# Substitutions in a minibinder against a Neptunomonas DUF4144 protein

The target is a DUF4144 family protein from Neptunomonas.

Target sequence: MRWPALLSYVGDNELVFIANQSEWMSDSDLQSPHFDEGDRIIDTDGCLYQPEKSEKGIELVKLEEKYTLEDLVGLVQAHMFEQAGATCVSKVGATSIDQLMTIMEALSEYDKP

Starting binder sequence: NMTVRVPSTPDGMAFAYVTKDGVEYTLLILAEKQPDGKSVRPFTAFAFNADGLLLESWKPELEIEEKDGTFYVTAILTDENTGETLTVEYTIN

Predicted structure:
């Protein structure tokens, strides 16, 4: 698992930015939820993980699937469209997943109450 | 160096499309109006090229001014490699 990562809930365009393992393990909302089968965490390498309940909380089970840069750009654009309602989000992209994480970090900080 | 004025926003997120010397840019500015409506928190801004790719050498500086309940945002993006600037101005109502 390479941090930061994005949590994607199935059927939802909202993405949750998770900066590091400490934040993942210490966030009570992330460690107590009822995850659905289609929910995914995507790391900085594009690797997919399924969150599963275990004896000690939520475990991340690595899947065979990977997202490409294009897949992640699409997720971020959908997130921004839902957040801002702007049709211009198609002009937001990146040359690496690291750049996308920089954008997502800023959007996460922007949305904090 | 170029200044662009874009439409007012209710929450502080703005997009600006700028063509400077034949080069197209998309600028995304993030400045958050606080829940109490009494202040705006400047966060950051990004510049993207015509293909939508992030231009990491462009660094932002945001300034917020309040007058009569209207917040005026000035976002100055400077290319660290060339010293070129793009400035975006808008209001938050």
């Amino acid at each position: 698992m390479r941090w930061p990562a994005l949590l994607s809930y199935v059927g939802d365009n909202e993405l949750v930015f998770i900066a590091n393992q400490s934040e993942w393990m210490s966030d009570s909302d992330l460690q107590s939820p009822h995850f659905d089968e289609g929910d995914r965490i995507i790391d900085t390498d594009g690797c997919l993980y399924q969150p599963e309940k275990s004896e000690k909380g939520i475990e991340l089970v690595k899947l065979e699937e990977k997202y490409t840069l294009e897949d992640l750009v699409g997720l971020v654009q959908a997130h921004m469209f839902e957040q801002a309602g702007a049709t211009c989000v198609s002009k937001v992209g990146a040359t690496s997943i690291d750049q996308l994480m920089t954008i997502m970090e800023a959007l996460s900080e922007y949305d904090k109450p | 160096n170029m200044t662009v004025r874009v439409p007012s926003t209710p929450d502080g997120m703005a997009f600006a499309y700028v063509t400077k010397d034949g080069v197209e840019y998309t600028l995304l500015i993030l400045a958050e109006k606080q829940p109490d409506g009494k202040s705006v928190r400047p966060f950051t801004a990004f510049a993207f090229n015509a293909d939508g790719l992030l231009l990491e050498s462009w660094k932002p500086e945001l300034e917020i001014e309040e007058k009569d309940g209207t917040f005026y945002v000035t976002a100055i993006l400077t290319d660290e490699n060339t010293g070129e600037t793009l400035t975006v101005e808008y209001t938050i109502n």

All structures and binding outcomes here come from computation, not measurement.

## F to L at position 48

Problem: In the starting binder, our first lead, F48 rests against target V92 and I103. What does F to L at position 48 do?

Solution: Predicted affinity decreases, and the candidate cannot be placed reliably on the target. Leucine is also hydrophobic, but probably fills this space less well than the ring.

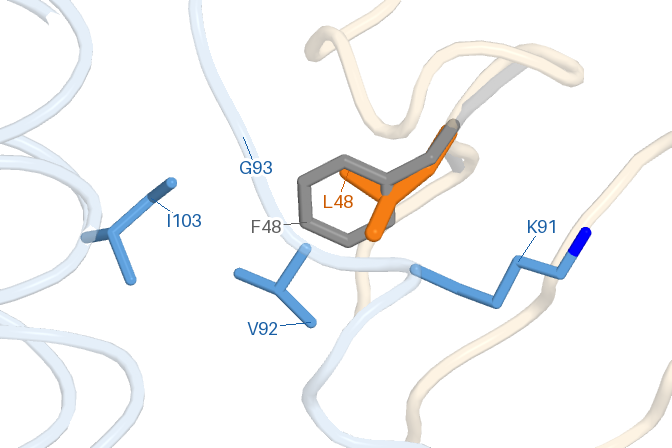
F to L at position 48, overlaid on the earlier pose near target V92 and I103, with the old side chain gray, the new orange and target residues blue. Dashes in these pictures mark polar contacts in a single prediction; the description keeps to bonds found in a majority of the models.

## E to W at 32, F to I at 48, L to Q at 53

Problem: Binder E32 touches target Y110, F48 meets V92 and I103, and L53 meets A94 and T95. What if they become tryptophan, isoleucine and glutamine, respectively?

Solution: The candidate is much less likely to bind, by the model. Its pose is uncertain; losing the F48 ring again may contribute.

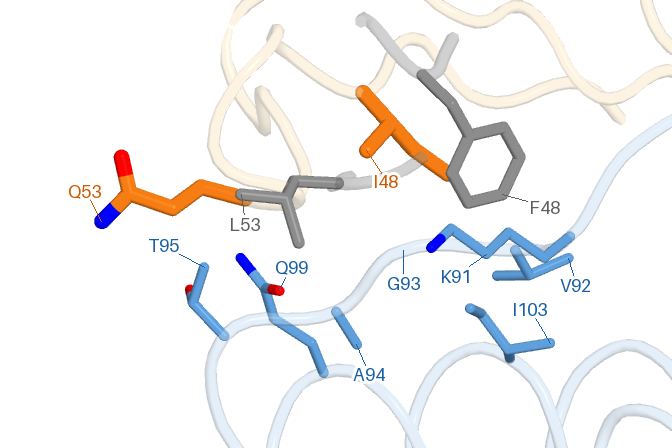
F to I at position 48 and L to Q at position 53, near target V92, T95 and I103.

## E to D at 32, F to W at 43, L to Q at 53

Problem: Binder F43 lies against target E109 and Y110. Suppose it grows to tryptophan, while binder E32, by Y110, shortens to aspartate and L53, by A94 and T95, becomes glutamine. What follows?

Solution: The combination is computed to be unfavorable. With no dependable pose, contacts cannot tell us why.

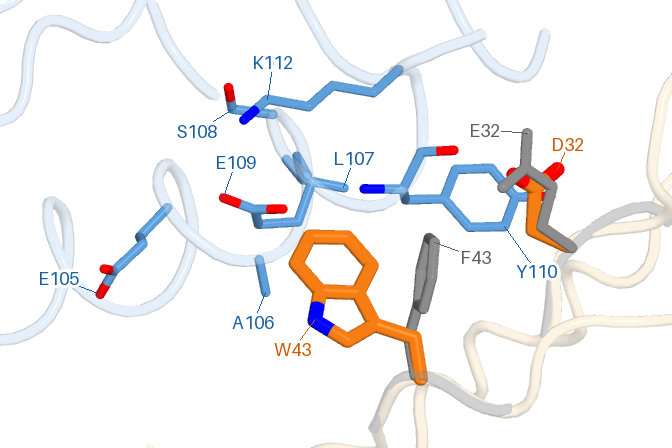
F to W at position 43 and E to D at position 32, overlaid on the earlier pose near target E109 and Y110.

## D to E at 11, F to N at 15

Problem: The backbone of binder D11 hydrogen-bonds to target Y110, and F15 contacts target M80 and C88. How do glutamate at 11 and asparagine at 15 fare?

Solution: Predicted affinity is about unchanged, so the current lead stays. Binder E11 has no lasting contact and T26 leaves target K91, but N15 meets target V89 and hydrogen-bonds to S90. Gains and losses may cancel.

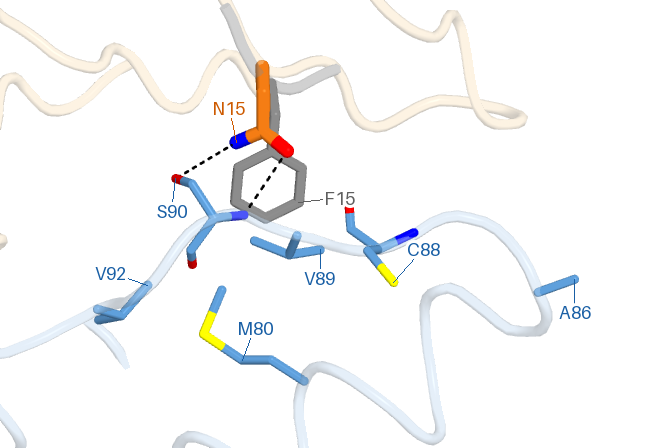
F to N at position 15, near target M80, V89 and S90.

## P to E at 7, F to L at 43

Problem: Binder P7 has no persistent target contact, while F43 touches target E109 and Y110. What do you expect from glutamate at 7 and leucine at 43?

Solution: The modelled interface improves greatly, and this candidate becomes the current lead. L43 keeps the same partners, E7 only grazes target T87 and C88, and contacts with target A84 and A94 lapse. A smaller residue may fit position 43 better, but the contacts do not explain so large a gain.

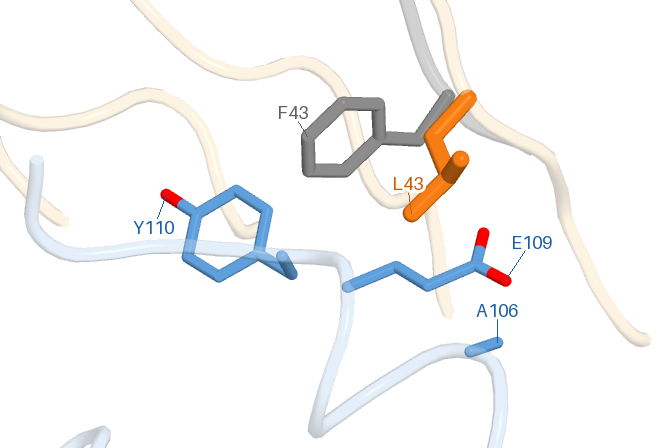
F to L at position 43, near target A106, E109 and Y110.

## A to Y at 31, F to V at 48

Problem: Binder A31 hardly reaches target Y110, and F48 covers target V92 and I103. What happens with tyrosine at 31 and valine at 48?

Solution: The pair is expected to reduce affinity sharply, and no trustworthy pose emerges. Valine may underfill the hydrophobic patch, and tyrosine may crowd its neighbors.

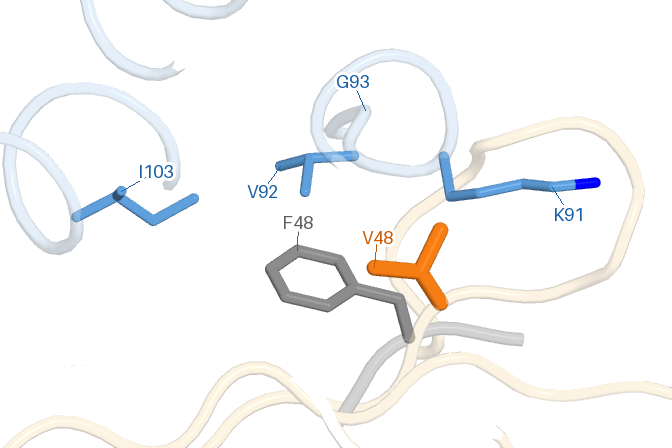
F to V at position 48, near target V92 and I103.

## F to Y at position 15

Problem: In the current lead, F15 contacts target M80 and T87. What does adding a hydroxyl, F to Y at position 15, do?

Solution: The substitution is computed to be unfavorable. Y15 keeps M80 but loses T87, suggesting that the longer side chain fits poorly beside this target loop.

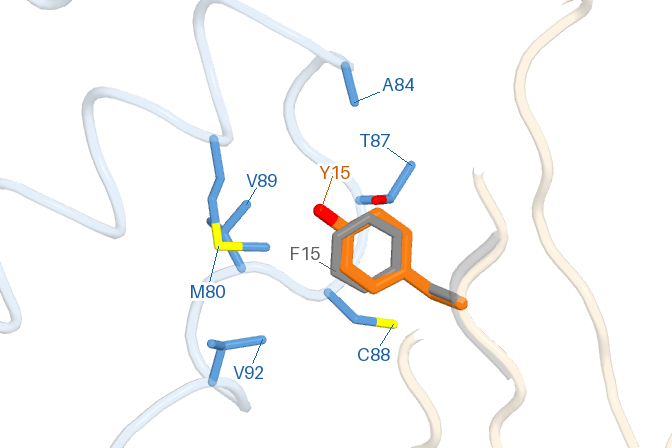
F to Y at position 15, near target M80 and T87.

## E to R at position 32

Problem: Binder E32 leans on target Y110. How does reversing its charge, E to R at position 32, play out?

Solution: Predicted affinity increases, and R32 joins the current lead. It still touches Y110 and adds hydrogen bonds to the backbone of target Y110, D111 and K112. A target helix ends here, and its exposed carbonyls probably suit arginine, which donates hydrogen bonds where glutamate cannot.

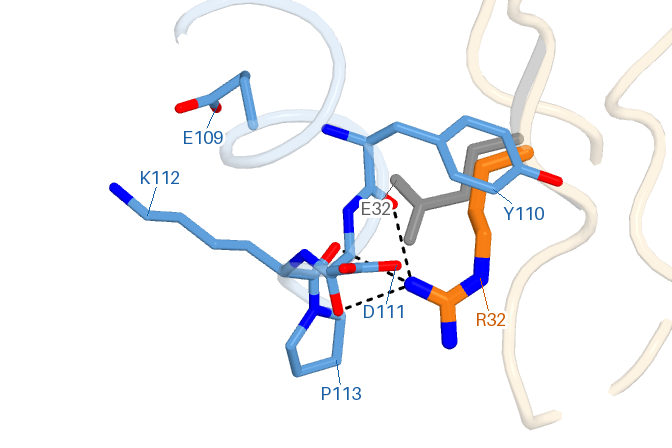
E to R at position 32, near target Y110, D111 and K112.

## M to I at 13, R to F at 32, E to V at 56

Problem: Binder M13 and R32 both touch and hydrogen-bond to target Y110, as E56 does to target Q99. What if they become isoleucine, phenylalanine and valine?

Solution: The modelled interface deteriorates. I13 shifts to target Q83 and A84, F32 lies against target E109 and Y110, and V56 scarcely reaches Q99. All three lose their hydrogen bonds, as do binder D11 and G12, which probably outweighs new bonds from E7 to target T87.

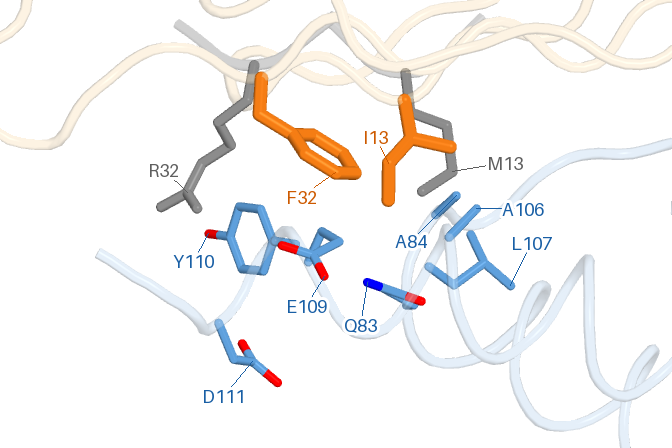
R to F at position 32 and M to I at position 13, near target Q83, A84 and Y110.

## M to F at 13, Y to I at 17, L to V at 43

Problem: Binder M13 contacts target Y110, Y17 brushes T87 and C88, and L43 meets E109 and Y110. How do phenylalanine, isoleucine and valine compare?

Solution: Together they are expected to enhance affinity, and all enter the current lead. F13 keeps Y110 and adds target M80, Q83, A84 and L107. I17 meets target C88 and K91, V43 keeps its partners, and binder E24 forms a salt bridge with K91. The ring's broad packing plausibly helps, though no substitution is tested alone.

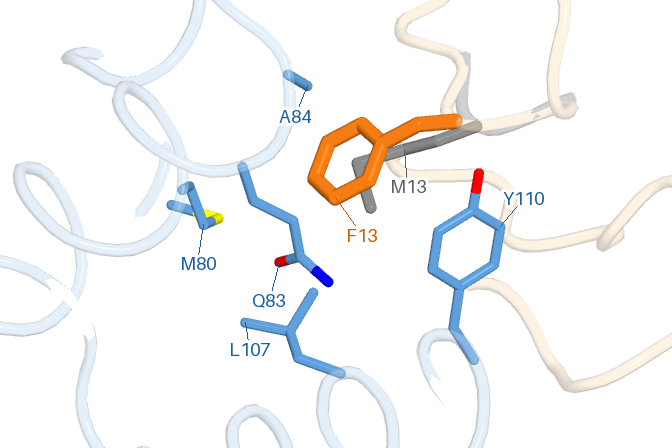
M to F at position 13, among target M80, Q83, A84, L107 and Y110.

## F to Q at position 48

Problem: Binder F48 still spans target V92 and I103. What comes of a polar side chain, F to Q at position 48?

Solution: Predicted affinity decreases steeply. Q48 keeps V92 and bonds to the backbone of target G93, but loses I103, while binder G52 loses its own bond to G93. New hydrogen bonds, here and elsewhere, apparently cannot replace a ring buried against hydrophobic side chains.

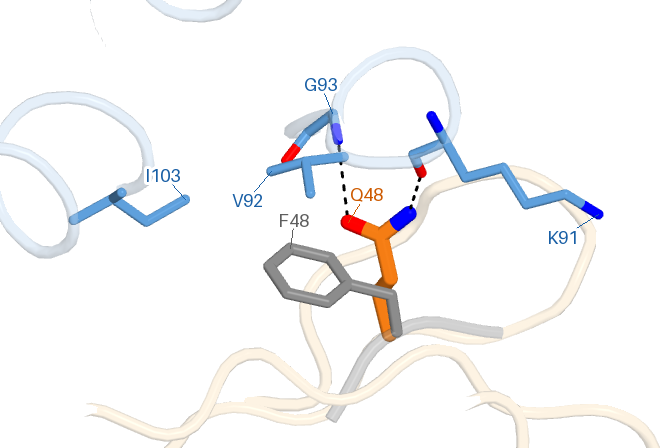
F to Q at position 48, near target V92, G93 and I103.

## L to F at 28, R to K at 41

Problem: Binder L28 skims target M80 and L107. R41 bonds to the backbone of target E109 and K112 and pairs with E109's charge. What about phenylalanine at 28 and lysine at 41?

Solution: By the model, this candidate is less likely to bind. Yet F28 now settles against M80 and L107, and K41 keeps arginine's bonding partners. The contacts leave the decline unexplained.

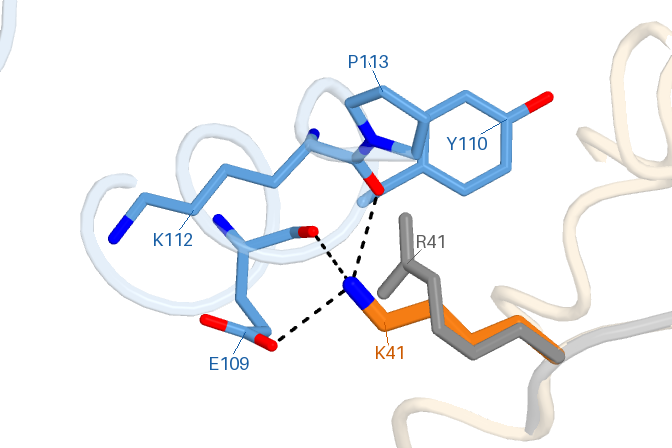
R to K at position 41, near target E109 and K112.

## L to W at 30, R to W at 32

Problem: Binder L30 nestles against target A106, L107 and Y110, and R32 bonds to the backbone of target Y110 and D111. What if both become tryptophan?

Solution: The modelled interface deteriorates badly. W30 meets target M80 and L107, W32 meets D111, and neither holds Y110. Binder D11 and F13 also lose their backbone bonds to Y110, suggesting that the bulky rings disrupt the fit around it.

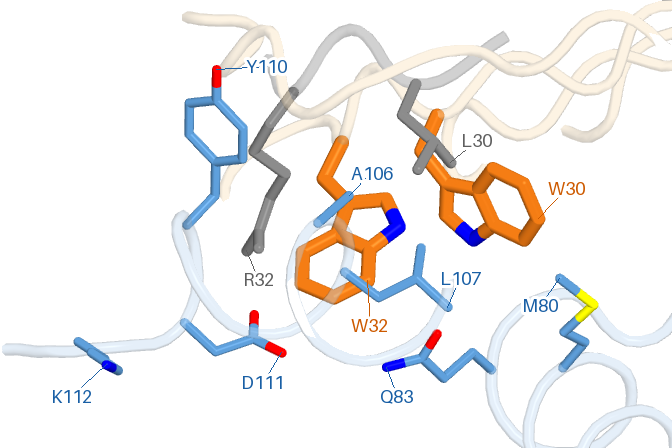
R to W at position 32 and L to W at position 30, near target L107, Y110 and D111.

## F to A at 13, F to L at 48, G to N at 52

Problem: Binder F13 fills the patch between target M80 and Y110, F48 covers V92 and I103, and G52 bonds backbone to backbone with G93. What do alanine, leucine and asparagine do in their places?

Solution: The set is computed to be strongly unfavorable. A13 retains only Y110 and L48 only V92, while N52 keeps the G93 bond and adds target K91. Lost packing at both aromatic sites is the likely cause.

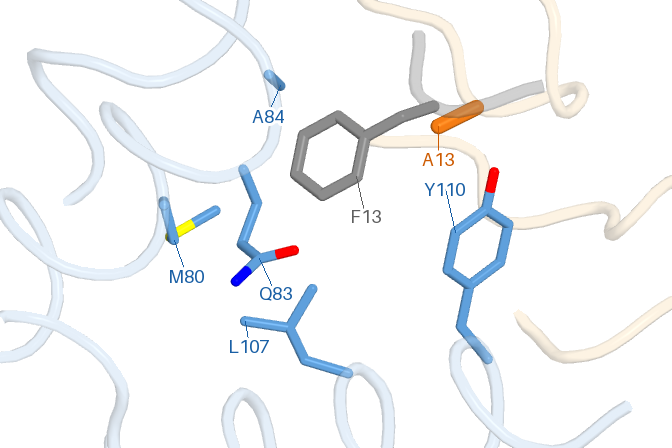
F to A at position 13, near target M80, L107 and Y110.

## F to M at 13, G to D at 52

Problem: Take again binder F13, between target M80 and Y110, and G52, bonded to target G93. How do methionine at 13 and aspartate at 52 fare?

Solution: Predicted affinity holds roughly level, and the current lead stands. M13 contacts only Y110, while D52 keeps the backbone bond and forms a salt bridge with target K91. That charge pair may offset the lost packing.

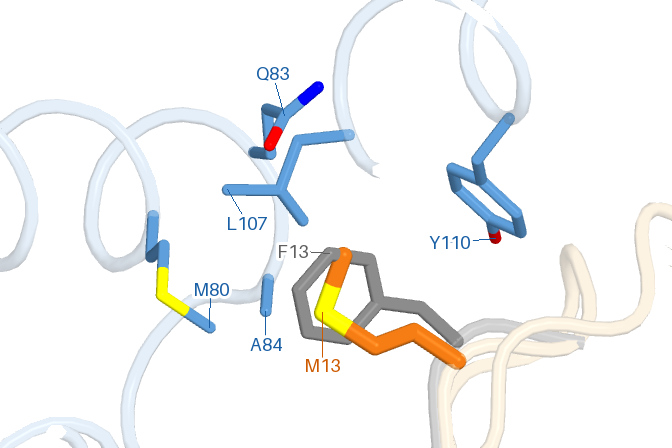
F to M at position 13, near target M80, A84 and Y110.

## A to Y at 31, L to V at 53

Problem: Binder A31 just brushes target Y110, and L53 touches target T95. What follows from tyrosine at 31 and valine at 53?

Solution: Binding becomes far less likely, by the model. V53 keeps T95, but Y31 finds no stable partner, and target Y110 loses its bond from F13 and its contact with L30. Bulk at 31 may disturb these neighbors indirectly.

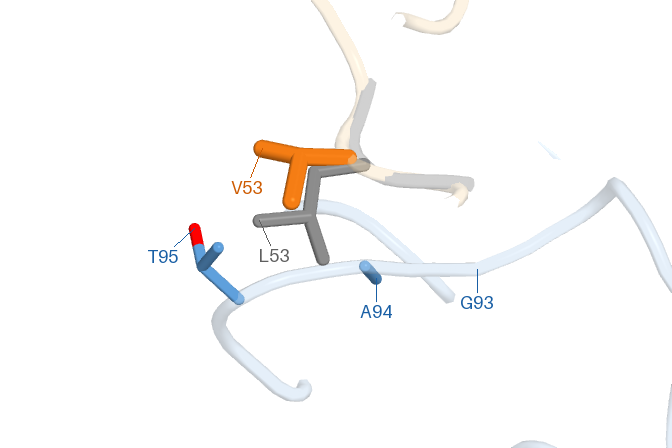
L to V at position 53, near target G93, A94 and T95.

## F to W at 13, A to F at 31, L to H at 54

Problem: Binder F13 bridges target M80 and Y110, A31 grazes Y110, and L54 rests on Q99. What if they become tryptophan, phenylalanine and histidine?

Solution: A large decrease in affinity is predicted. W13 keeps the same packing partners but loses the backbone bond to Y110, and F31 and H54 make only glancing contact. Larger rings may force the binder's strands out of position.

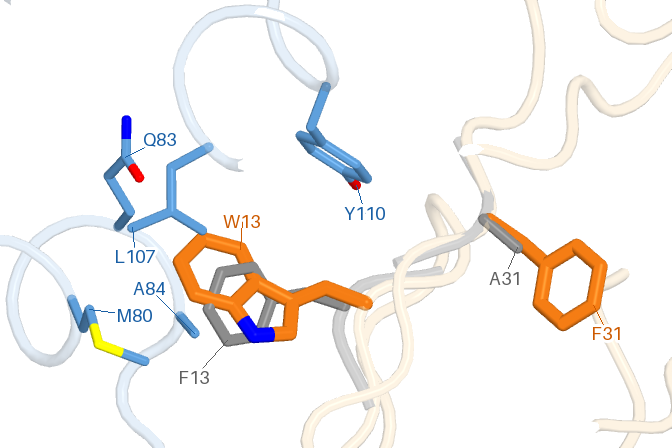
F to W at position 13 and A to F at position 31, near target M80, L107 and Y110.

## L to Q at 30, G to P at 52, E to F at 56

Problem: Binder L30 contacts target A106, L107 and Y110, while G52 and E56 hydrogen-bond to target G93 and Q99. What do glutamine, proline and phenylalanine bring?

Solution: They are expected to reduce affinity greatly, and the pose is unresolved. Glutamine may suit the hydrophobic patch poorly, and proline, rigid and lacking a backbone NH, may break the pairing with G93.

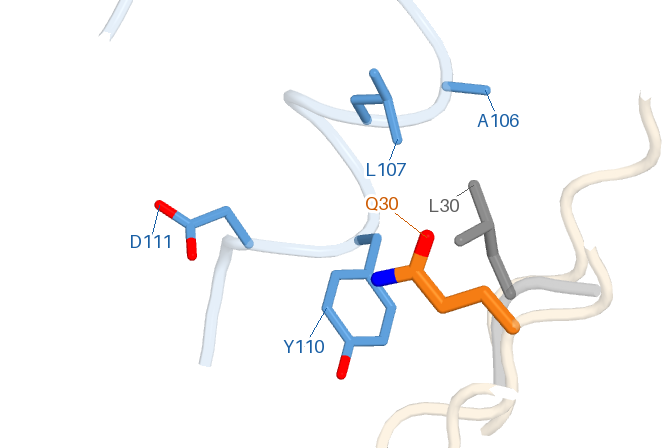
L to Q at position 30, overlaid on the earlier pose near target A106, L107 and Y110.

## What the target wants from a binder

The best design overall: NMTVRVESTPDGFAFAIVTKDGVEYTLLILARKQPDGKSVRPVTAFAFNADGLLLESWKPELEIEEKDGTFYVTAILTDENTGETLTVEYTIN

It carries E7, F13, I17, R32 and V43. Its modelled interface is confident, and its predicted affinity is far above that of the start.

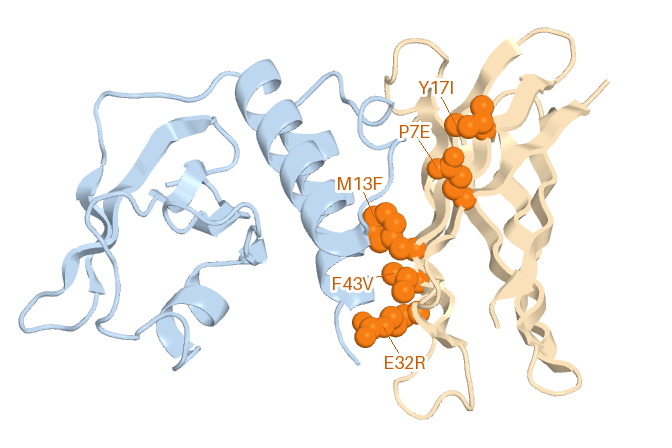
The final complex, target pale blue and binder pale orange, with side chains that differ from the start as orange spheres.

The predictions favor a binder that surrounds target Y110, with backbone hydrogen bonds from positions 11 and 13, leucine at 30 and arginine at 32 reaching the helix end. Phenylalanine at 13 and a compact aliphatic residue at 43 appear suitable, though their support comes from combined substitutions.

They also favor phenylalanine at 48 against target V92 and I103, with F46 on the adjoining helix surface and the backbone at 52 paired with target G93. Binder F15 and I17 cover the target loop around C88, while E24 and R41 complement the charges of target K91 and E109.

By the model, the things to avoid are aliphatic or polar replacements at 48, tyrosine at 15, and probably large rings at 30 to 32, which accompany poorer predictions whenever they appear.